# Reading a binding site: a nanobody against an archaeal SRP19

One arginine near the end of this target's chain touches more of the starting binder than any other target residue does. It carries a positive charge, but its long side chain can also lie against greasy neighbours. What kind of binder residue suits it, and what suits the surface around it?

The target is the signal recognition particle 19 kDa protein from a Thermoplasmata archaeon, part of the machinery that helps deliver newly made proteins to membranes. The binder is a nanobody, a single antibody domain that makes contact mainly through three loops, CDR1, CDR2 and CDR3. Residues are numbered sequentially along each chain.

Target sequence: MVGARDGYFILYPQYFDSRISRGEGRRVPREMAVKRPNAIDVFHAAQTAGFDPELDPDSHHPAFWFHKAGRVLISIDNVDGTKAGLIRVIARYMKK

Starting nanobody: QVQLQESGGGLVQAGGSLRLSCAASGSTLNDYVVGWYRQAPGKQRELVAVIYEDFTNKADSVKGRFTISRDNAKNTVYLQMDSLRPEDTAVYYCNALHILDPDGEYWGQGTQVTVSS

Predicted complex (target, then binder):
Amino acid sequence: MVGARDGYFILYPQYFDSRISRGEGRRVPREMAVKRPNAIDVFHAAQTAGFDPELDPDSHHPAFWFHKAGRVLISIDNVDGTKAGLIRVIARYMKK
Amino acid sequence: QVQLQESGGGLVQAGGSLRLSCAASGSTLNDYVVGWYRQAPGKQRELVAVIYEDFTNKADSVKGRFTISRDNAKNTVYLQMDSLRPEDTAVYYCNALHILDPDGEYWGQGTQVTVSS
């Protein structure tokens, strides 16, 4: 459920949230994170970084099921490298 | 602060290849998301490819033809352009975004690529 779907990396806003710990779902250092990110922020950053993202606005991160935060899907076919690298690049573009 | 110098542009026949270089001074590119952009006459600047550490992404229009890579010892990022088409004719720019500093964005002066039929 959490993680890659067949052919896609799945990105949750929690990955980029400076307000939570890594144990709570953050996947970048706090200095790379942003305050109160939402799925639309992630989607726009991905577009700006040259990805062709899909927005899934009603999805929940499993650890935060009570927050309707949404998620973004990025095709694995368009990426060379790791999900961690993808996340760090997206984080930079979120810091506009 | 980093200074970026592009090189490797020129005139090439369709189907040919060129390798662009973006050499950096003043700071290591390890701390930057580095991108190649291009701007054709009368068009907006568009992203071609990005690299950060071992992660890369490319625009759909260049997938399978262009490869972005980095040589950390030379502090240089490359764009290998194969199977060139007249539509690839543009000024190519190197861009560096400091991974932590939101104001840390730097551009090279650009290098012309012209692809003749």

The arginine is the target's R92. At the start, the binder's V33 and L97 pack against it, while H98, D101 and P102 hydrogen-bond to it through their backbones. Further along, the binder's F55 and N57 meet the target's F51, a phenylalanine in a loop.

The structures and the outcomes here are all computed; nobody has tested these effects at the bench. Each candidate is compared with the parent sequence, meaning the best design so far.

## CDR1 and the tip of CDR2

V33 lies in CDR1. What does a slightly larger greasy side chain do there, in V33I?

The candidate is expected to bind about as well as the parent sequence, which stays in place. V33 packs on the target's V89 and R92; I33 keeps both and adds Y93. The extra contact is probably too small a gain to matter here.

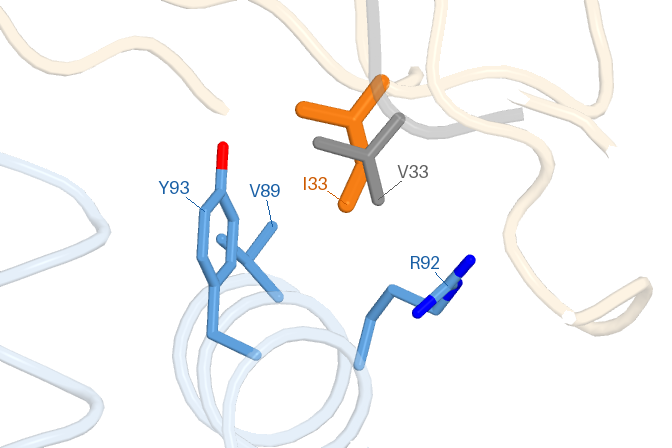
Close-up of V33I, with the old side chain in gray, the new one in orange and the target's V89, R92 and Y93 in blue. Each close-up shows one of several predicted models, with close polar atoms joined by dashes; the description keeps to bonds found in a majority of the models.

D54 is an acid at the tip of CDR2. How does the design fare if D54S removes its charge?

No real change is predicted, so D54 stays. The aspartate only grazes the target's D80 and G81, and the serine only grazes D80. Nearby, the binder's F55 picks up G81. With so little contact before or after, the side chain at 54 probably contributes little.

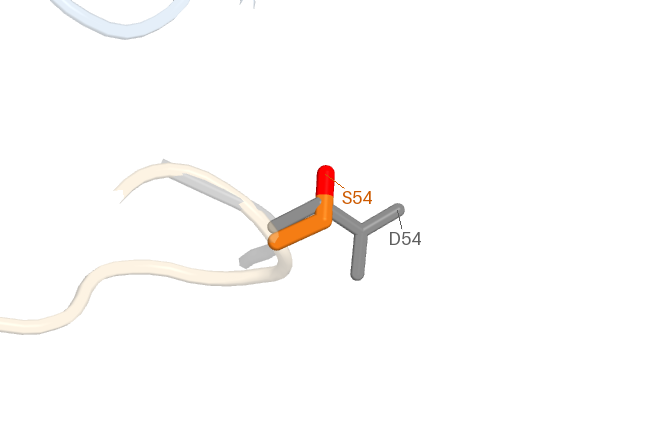
Close-up of D54S, where no target residue is close enough to be drawn.

## CDR3 beside R92

D101 sits in CDR3. Does it matter if the acid becomes one carbon longer, as in D101E?

The candidate is predicted to be an equal of the parent sequence, and D101 is kept. Either residue hydrogen-bonds to the target's R92 through its own backbone, which may be why the longer side chain changes so little. The binder's K63 also gains a salt bridge with the target's D77, without a visible benefit.

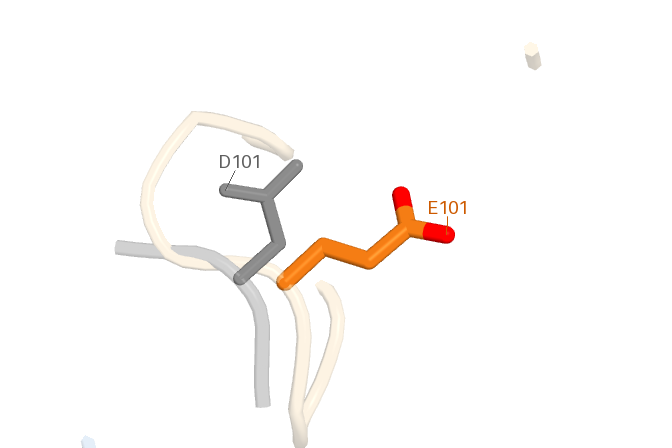
Close-up of D101E, where no target residue is close enough to be drawn.

L97 is a greasy residue in CDR3. What follows from replacing it with an acid, L97E?

This candidate is expected to be a far weaker binder, and L97 remains. In the parent sequence, L97 packs on the target's R92 and Y93. For E97 the model finds no placement it can trust, so there are no new contacts to interpret. A likely reason for the loss is that a charged side chain is a poor substitute for a greasy one beside Y93.

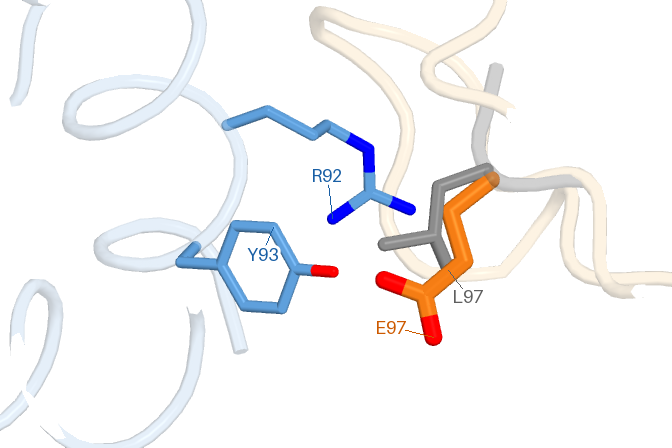
Close-up of L97E laid onto the earlier design's pose, with the target's R92 and Y93.

## The F51 loop and the end of the chain

N57 is a polar residue in CDR2. What happens when N57F makes it aromatic?

The candidate is expected to be a stronger binder, and it becomes the new parent sequence. N57 packs on the target's F51 alone; F57 packs on G50, F51 and N78. The larger, greasier side chain plausibly suits the exposed ring of F51 better than asparagine does.

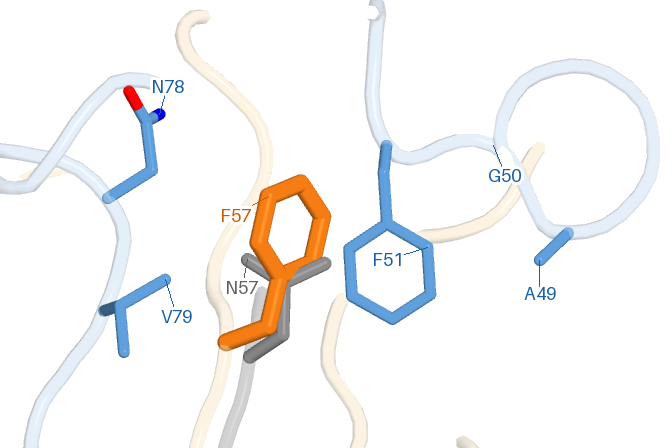
Close-up of N57F, with the target's A49, G50, F51, N78 and V79.

P102 is in CDR3. Can the position take the largest side chain of all, in P102W?

Predicted binding is weaker, so P102 stays. The proline's backbone hydrogen bond to the target's R92 disappears, and W102 packs instead on K95 and K96. The binder's L47 gains contact with F51, but that does not rescue the candidate. Tryptophan's bulk may be what displaces the original contact.

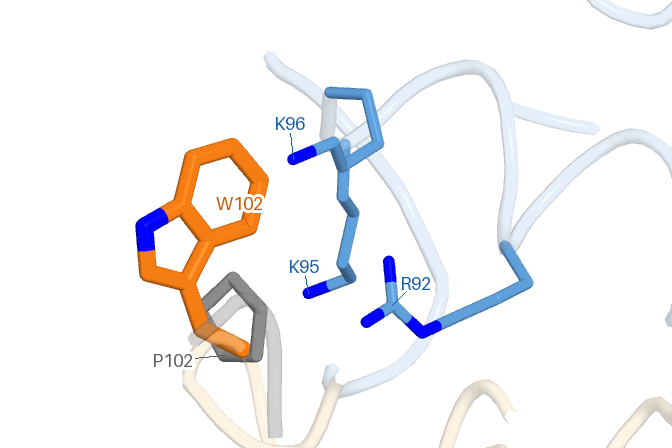
Close-up of P102W, with the target's R92, K95 and K96.

Position 57 in CDR2 now holds phenylalanine. What if F57G strips the side chain away?

The candidate is modelled as binding about equally well, and F57 is retained. F57 packs on the target's G50, F51 and N78, whereas G57 only brushes F51, N78 and V79. Meanwhile the binder's V50 comes to pack on F51, which may offset part of the loss. So phenylalanine looks better than asparagine at 57, yet its ring does not look indispensable.

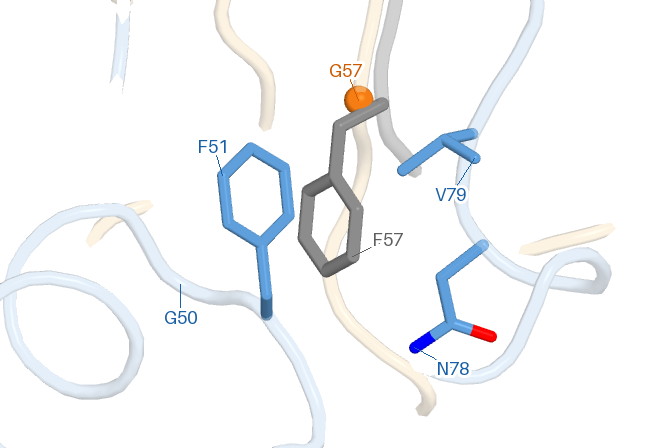
Close-up of F57G, with the target's G50, F51, N78 and V79.

## The helix face at R88 and V89

Y52 belongs to CDR2. Is its aromatic ring needed, or will the greasy but smaller leucine of Y52L do?

Leucine is expected to do about as well, with no gain to carry forward, so Y52 stays. Both side chains pack on the target's R88 and V89. Greasy contact seems to be enough here, with no clear need for a ring or a hydroxyl.

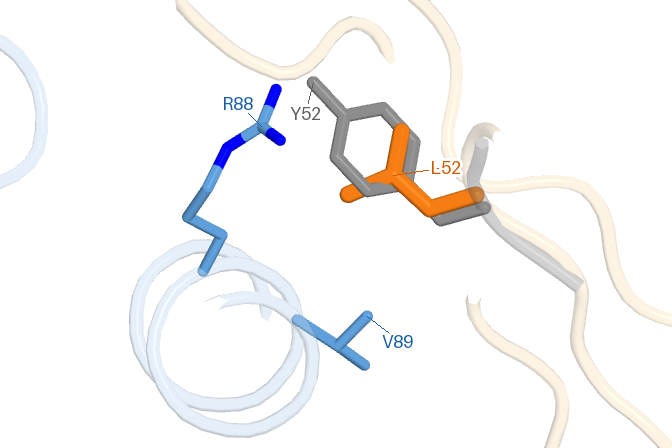
Close-up of Y52L, with the target's R88 and V89.

Back in CDR1, how does V33I perform now that F57 is present?

This time the candidate is expected to be a stronger binder, and I33 joins F57 in the parent sequence. V33 packs only on the target's V89 in this background; I33 packs on V89 and R92. Elsewhere the binder's L47 gains F51, while F57 loses G50 and P102 loses its backbone hydrogen bond to R92. Isoleucine's extra greasy bulk may help, but the contacts do not settle why it counts now and did not before.

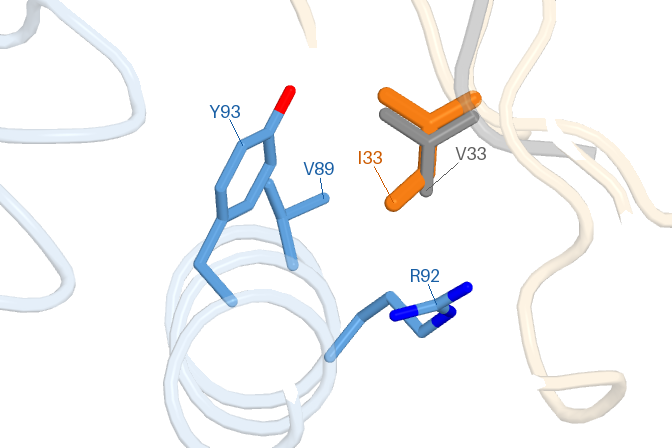
Close-up of V33I, with the target's V89, R92 and Y93.

N30 is also in CDR1. Does exchanging one small polar residue for another, N30T, have any effect?

Hardly any is predicted, and N30 is kept. Neither asparagine nor threonine holds a steady contact with the target, so a neutral result is unsurprising.

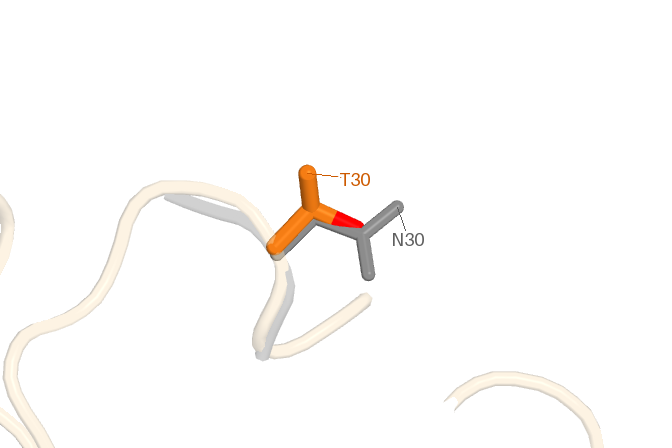
Close-up of N30T, where no target residue is close enough to be drawn.

## CDR3 beside R92, revisited

H98 sits next to L97 in CDR3. What does the acid of H98D do in a region that faces an arginine?

It is expected to make a weaker binder, and H98 stays. Both residues hydrogen-bond to the target's R92 through their backbones, and P102 even regains its own backbone bond to R92. The listed contacts therefore do not explain the drop. They do show that placing a negative charge near an arginine is no guarantee of improvement.

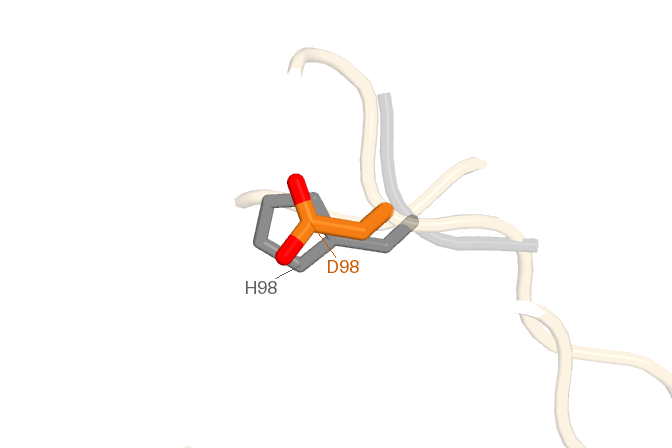
Close-up of H98D, where no target residue is close enough to be drawn.

How does L97E behave in the parent sequence that carries F57 and I33?

It is again expected to be a weaker binder, though the drop is less extreme, and L97 stays. L97 packs on the target's R92 and Y93. E97 now has a clear placement: it packs on R92 and K96 and forms salt bridges with both. Contact with Y93 is gone, and the new charge pairs apparently do not make up for the lost greasy packing.

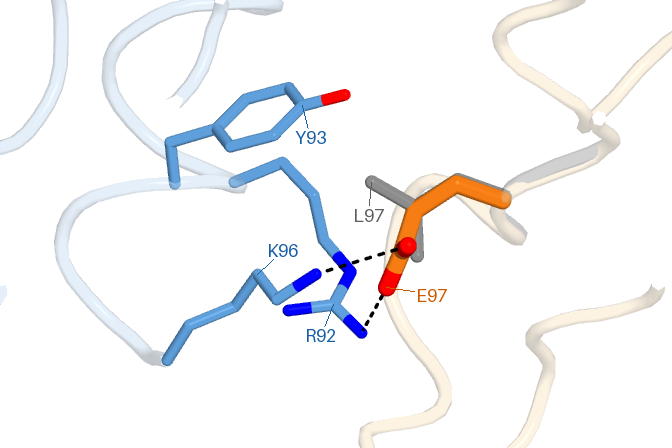
Close-up of L97E, with the target's R92, Y93 and K96.

And P102 in CDR3, if it is made small and polar by P102S?

The prediction is a tie, so P102 remains. In this parent sequence the proline only skims the target's R92, and the serine does the same. A small residue of either kind appears acceptable where tryptophan was not.

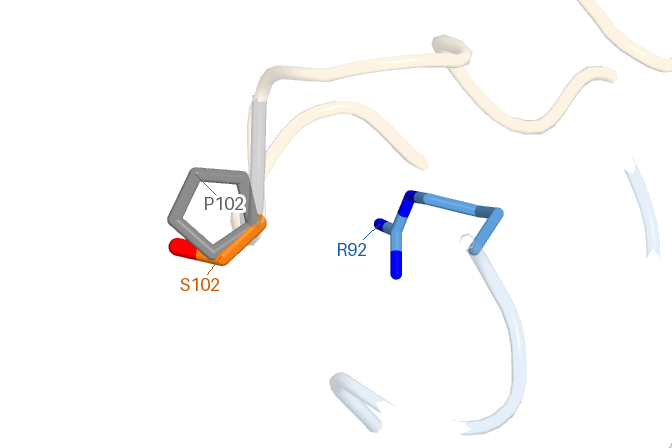
Close-up of P102S, with the target's R92.

## CDR2 between the F51 loop and the helix

E53 is an acid in CDR2. What is lost if E53V makes it greasy and uncharged?

Very little, by the prediction: the candidate is expected to match the parent sequence, and E53 stays. E53 forms a salt bridge with the target's R88, while V53 has no steady contact at all. That charge pair probably adds little overall, perhaps because it sits at a surface where water competes for both charges.

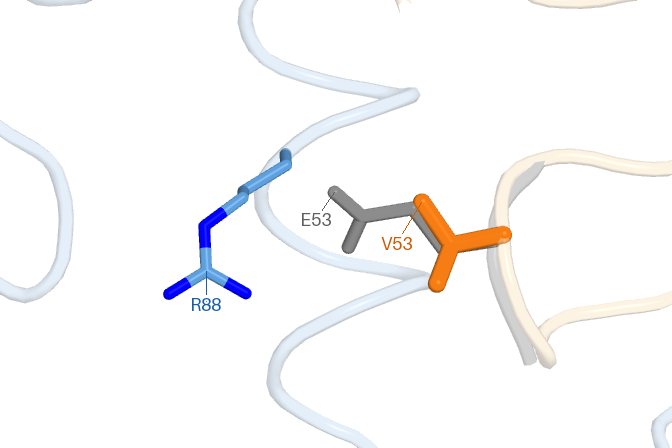
Close-up of E53V, with the target's R88.

F55 is an aromatic residue in CDR2. Could a small polar one serve instead, as in F55S?

The candidate is expected to be a far weaker binder, and F55 stays. F55 packs on the target's F51, V79, G85, L86 and V89. S55 gives all that up for one hydrogen bond to the backbone of T82. The binder's F57 shifts onto V79, L86 and V89 but leaves N78; L47 loses F51, and K58 loses its backbone bond to N78. Serine is probably too small and too polar to replace phenylalanine on this greasy patch.

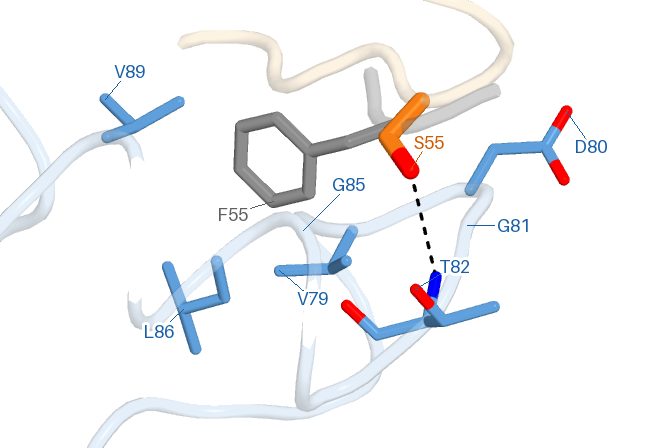
Close-up of F55S, with the target's V79, D80, G81, T82, G85, L86 and V89.

V50 lies at the start of CDR2. What does an aromatic side chain do there, in V50F?

The candidate is expected to be a stronger binder, and F50 is carried forward. V50 has no steady target contact; F50 packs on the target's F51 and V89. Around it, F57 gains G50 and V79, and F55 gains G81 but gives up V89, while L47 loses G50 and F51. The added aromatic surface is a plausible source of the improvement.

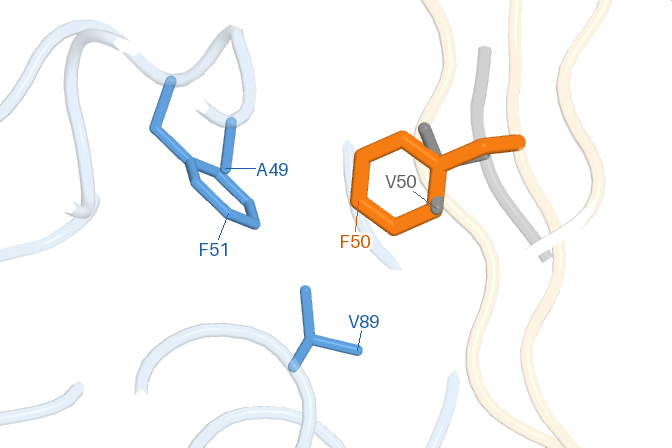
Close-up of V50F, with the target's A49, F51 and V89.

## The whole interface

The best design is this last one. It carries V33I/V50F/N57F and is expected to be a far stronger binder than the starting nanobody.

Final nanobody: QVQLQESGGGLVQAGGSLRLSCAASGSTLNDYIVGWYRQAPGKQRELVAFIYEDFTFKADSVKGRFTISRDNAKNTVYLQMDSLRPEDTAVYYCNALHILDPDGEYWGQGTQVTVSS

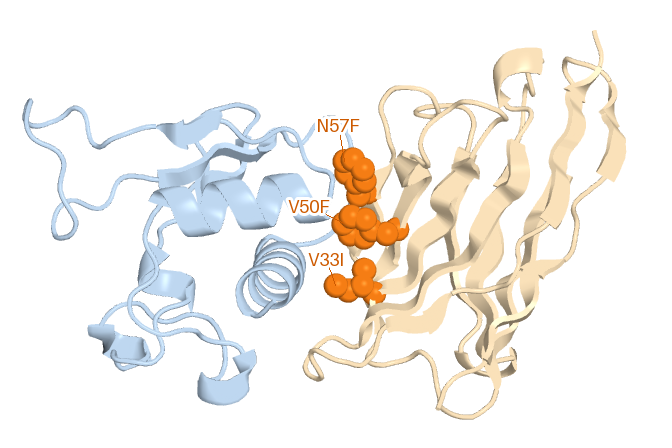
The whole final complex, with the target in pale blue, the binder in pale orange and the side chains that differ from the start as orange spheres.

## What this target wants from a binder

The predictions favor a greasy, largely aromatic CDR2 against the target's F51 loop and the neighbouring helix face. Position 55 matters most clearly: phenylalanine spans several target residues there, and serine is predicted to be very costly. Phenylalanine is also favored at 50. At 57 it beats asparagine, but glycine's near-equal result counsels against calling it essential.

At 33, a greasy side chain should face V89 and R92. Isoleucine is favored over valine once F57 is in place, though not in the original background.

Beside R92 and Y93, the predictions favor leucine at 97. Glutamate is worse in both backgrounds tried, even when it forms salt bridges. Histidine is preferred to aspartate at 98, for reasons the contacts leave open. At 102, keep the side chain small: proline and serine look equivalent, and tryptophan looks harmful.

Other positions are more forgiving. Leucine matches tyrosine at 52, the salt bridge from 53 looks dispensable, and the single changes tried at 30, 54 and 101 are close to neutral. The binder's I99 and L100 pack on the target's M32, with L100 also touching E31, but neither was varied, so their importance remains open.

The main thing to avoid is trading greasy contact for charge or polarity merely because a new salt bridge or hydrogen bond appears. On this surface, the predictions suggest that such a bond does not repay the loss.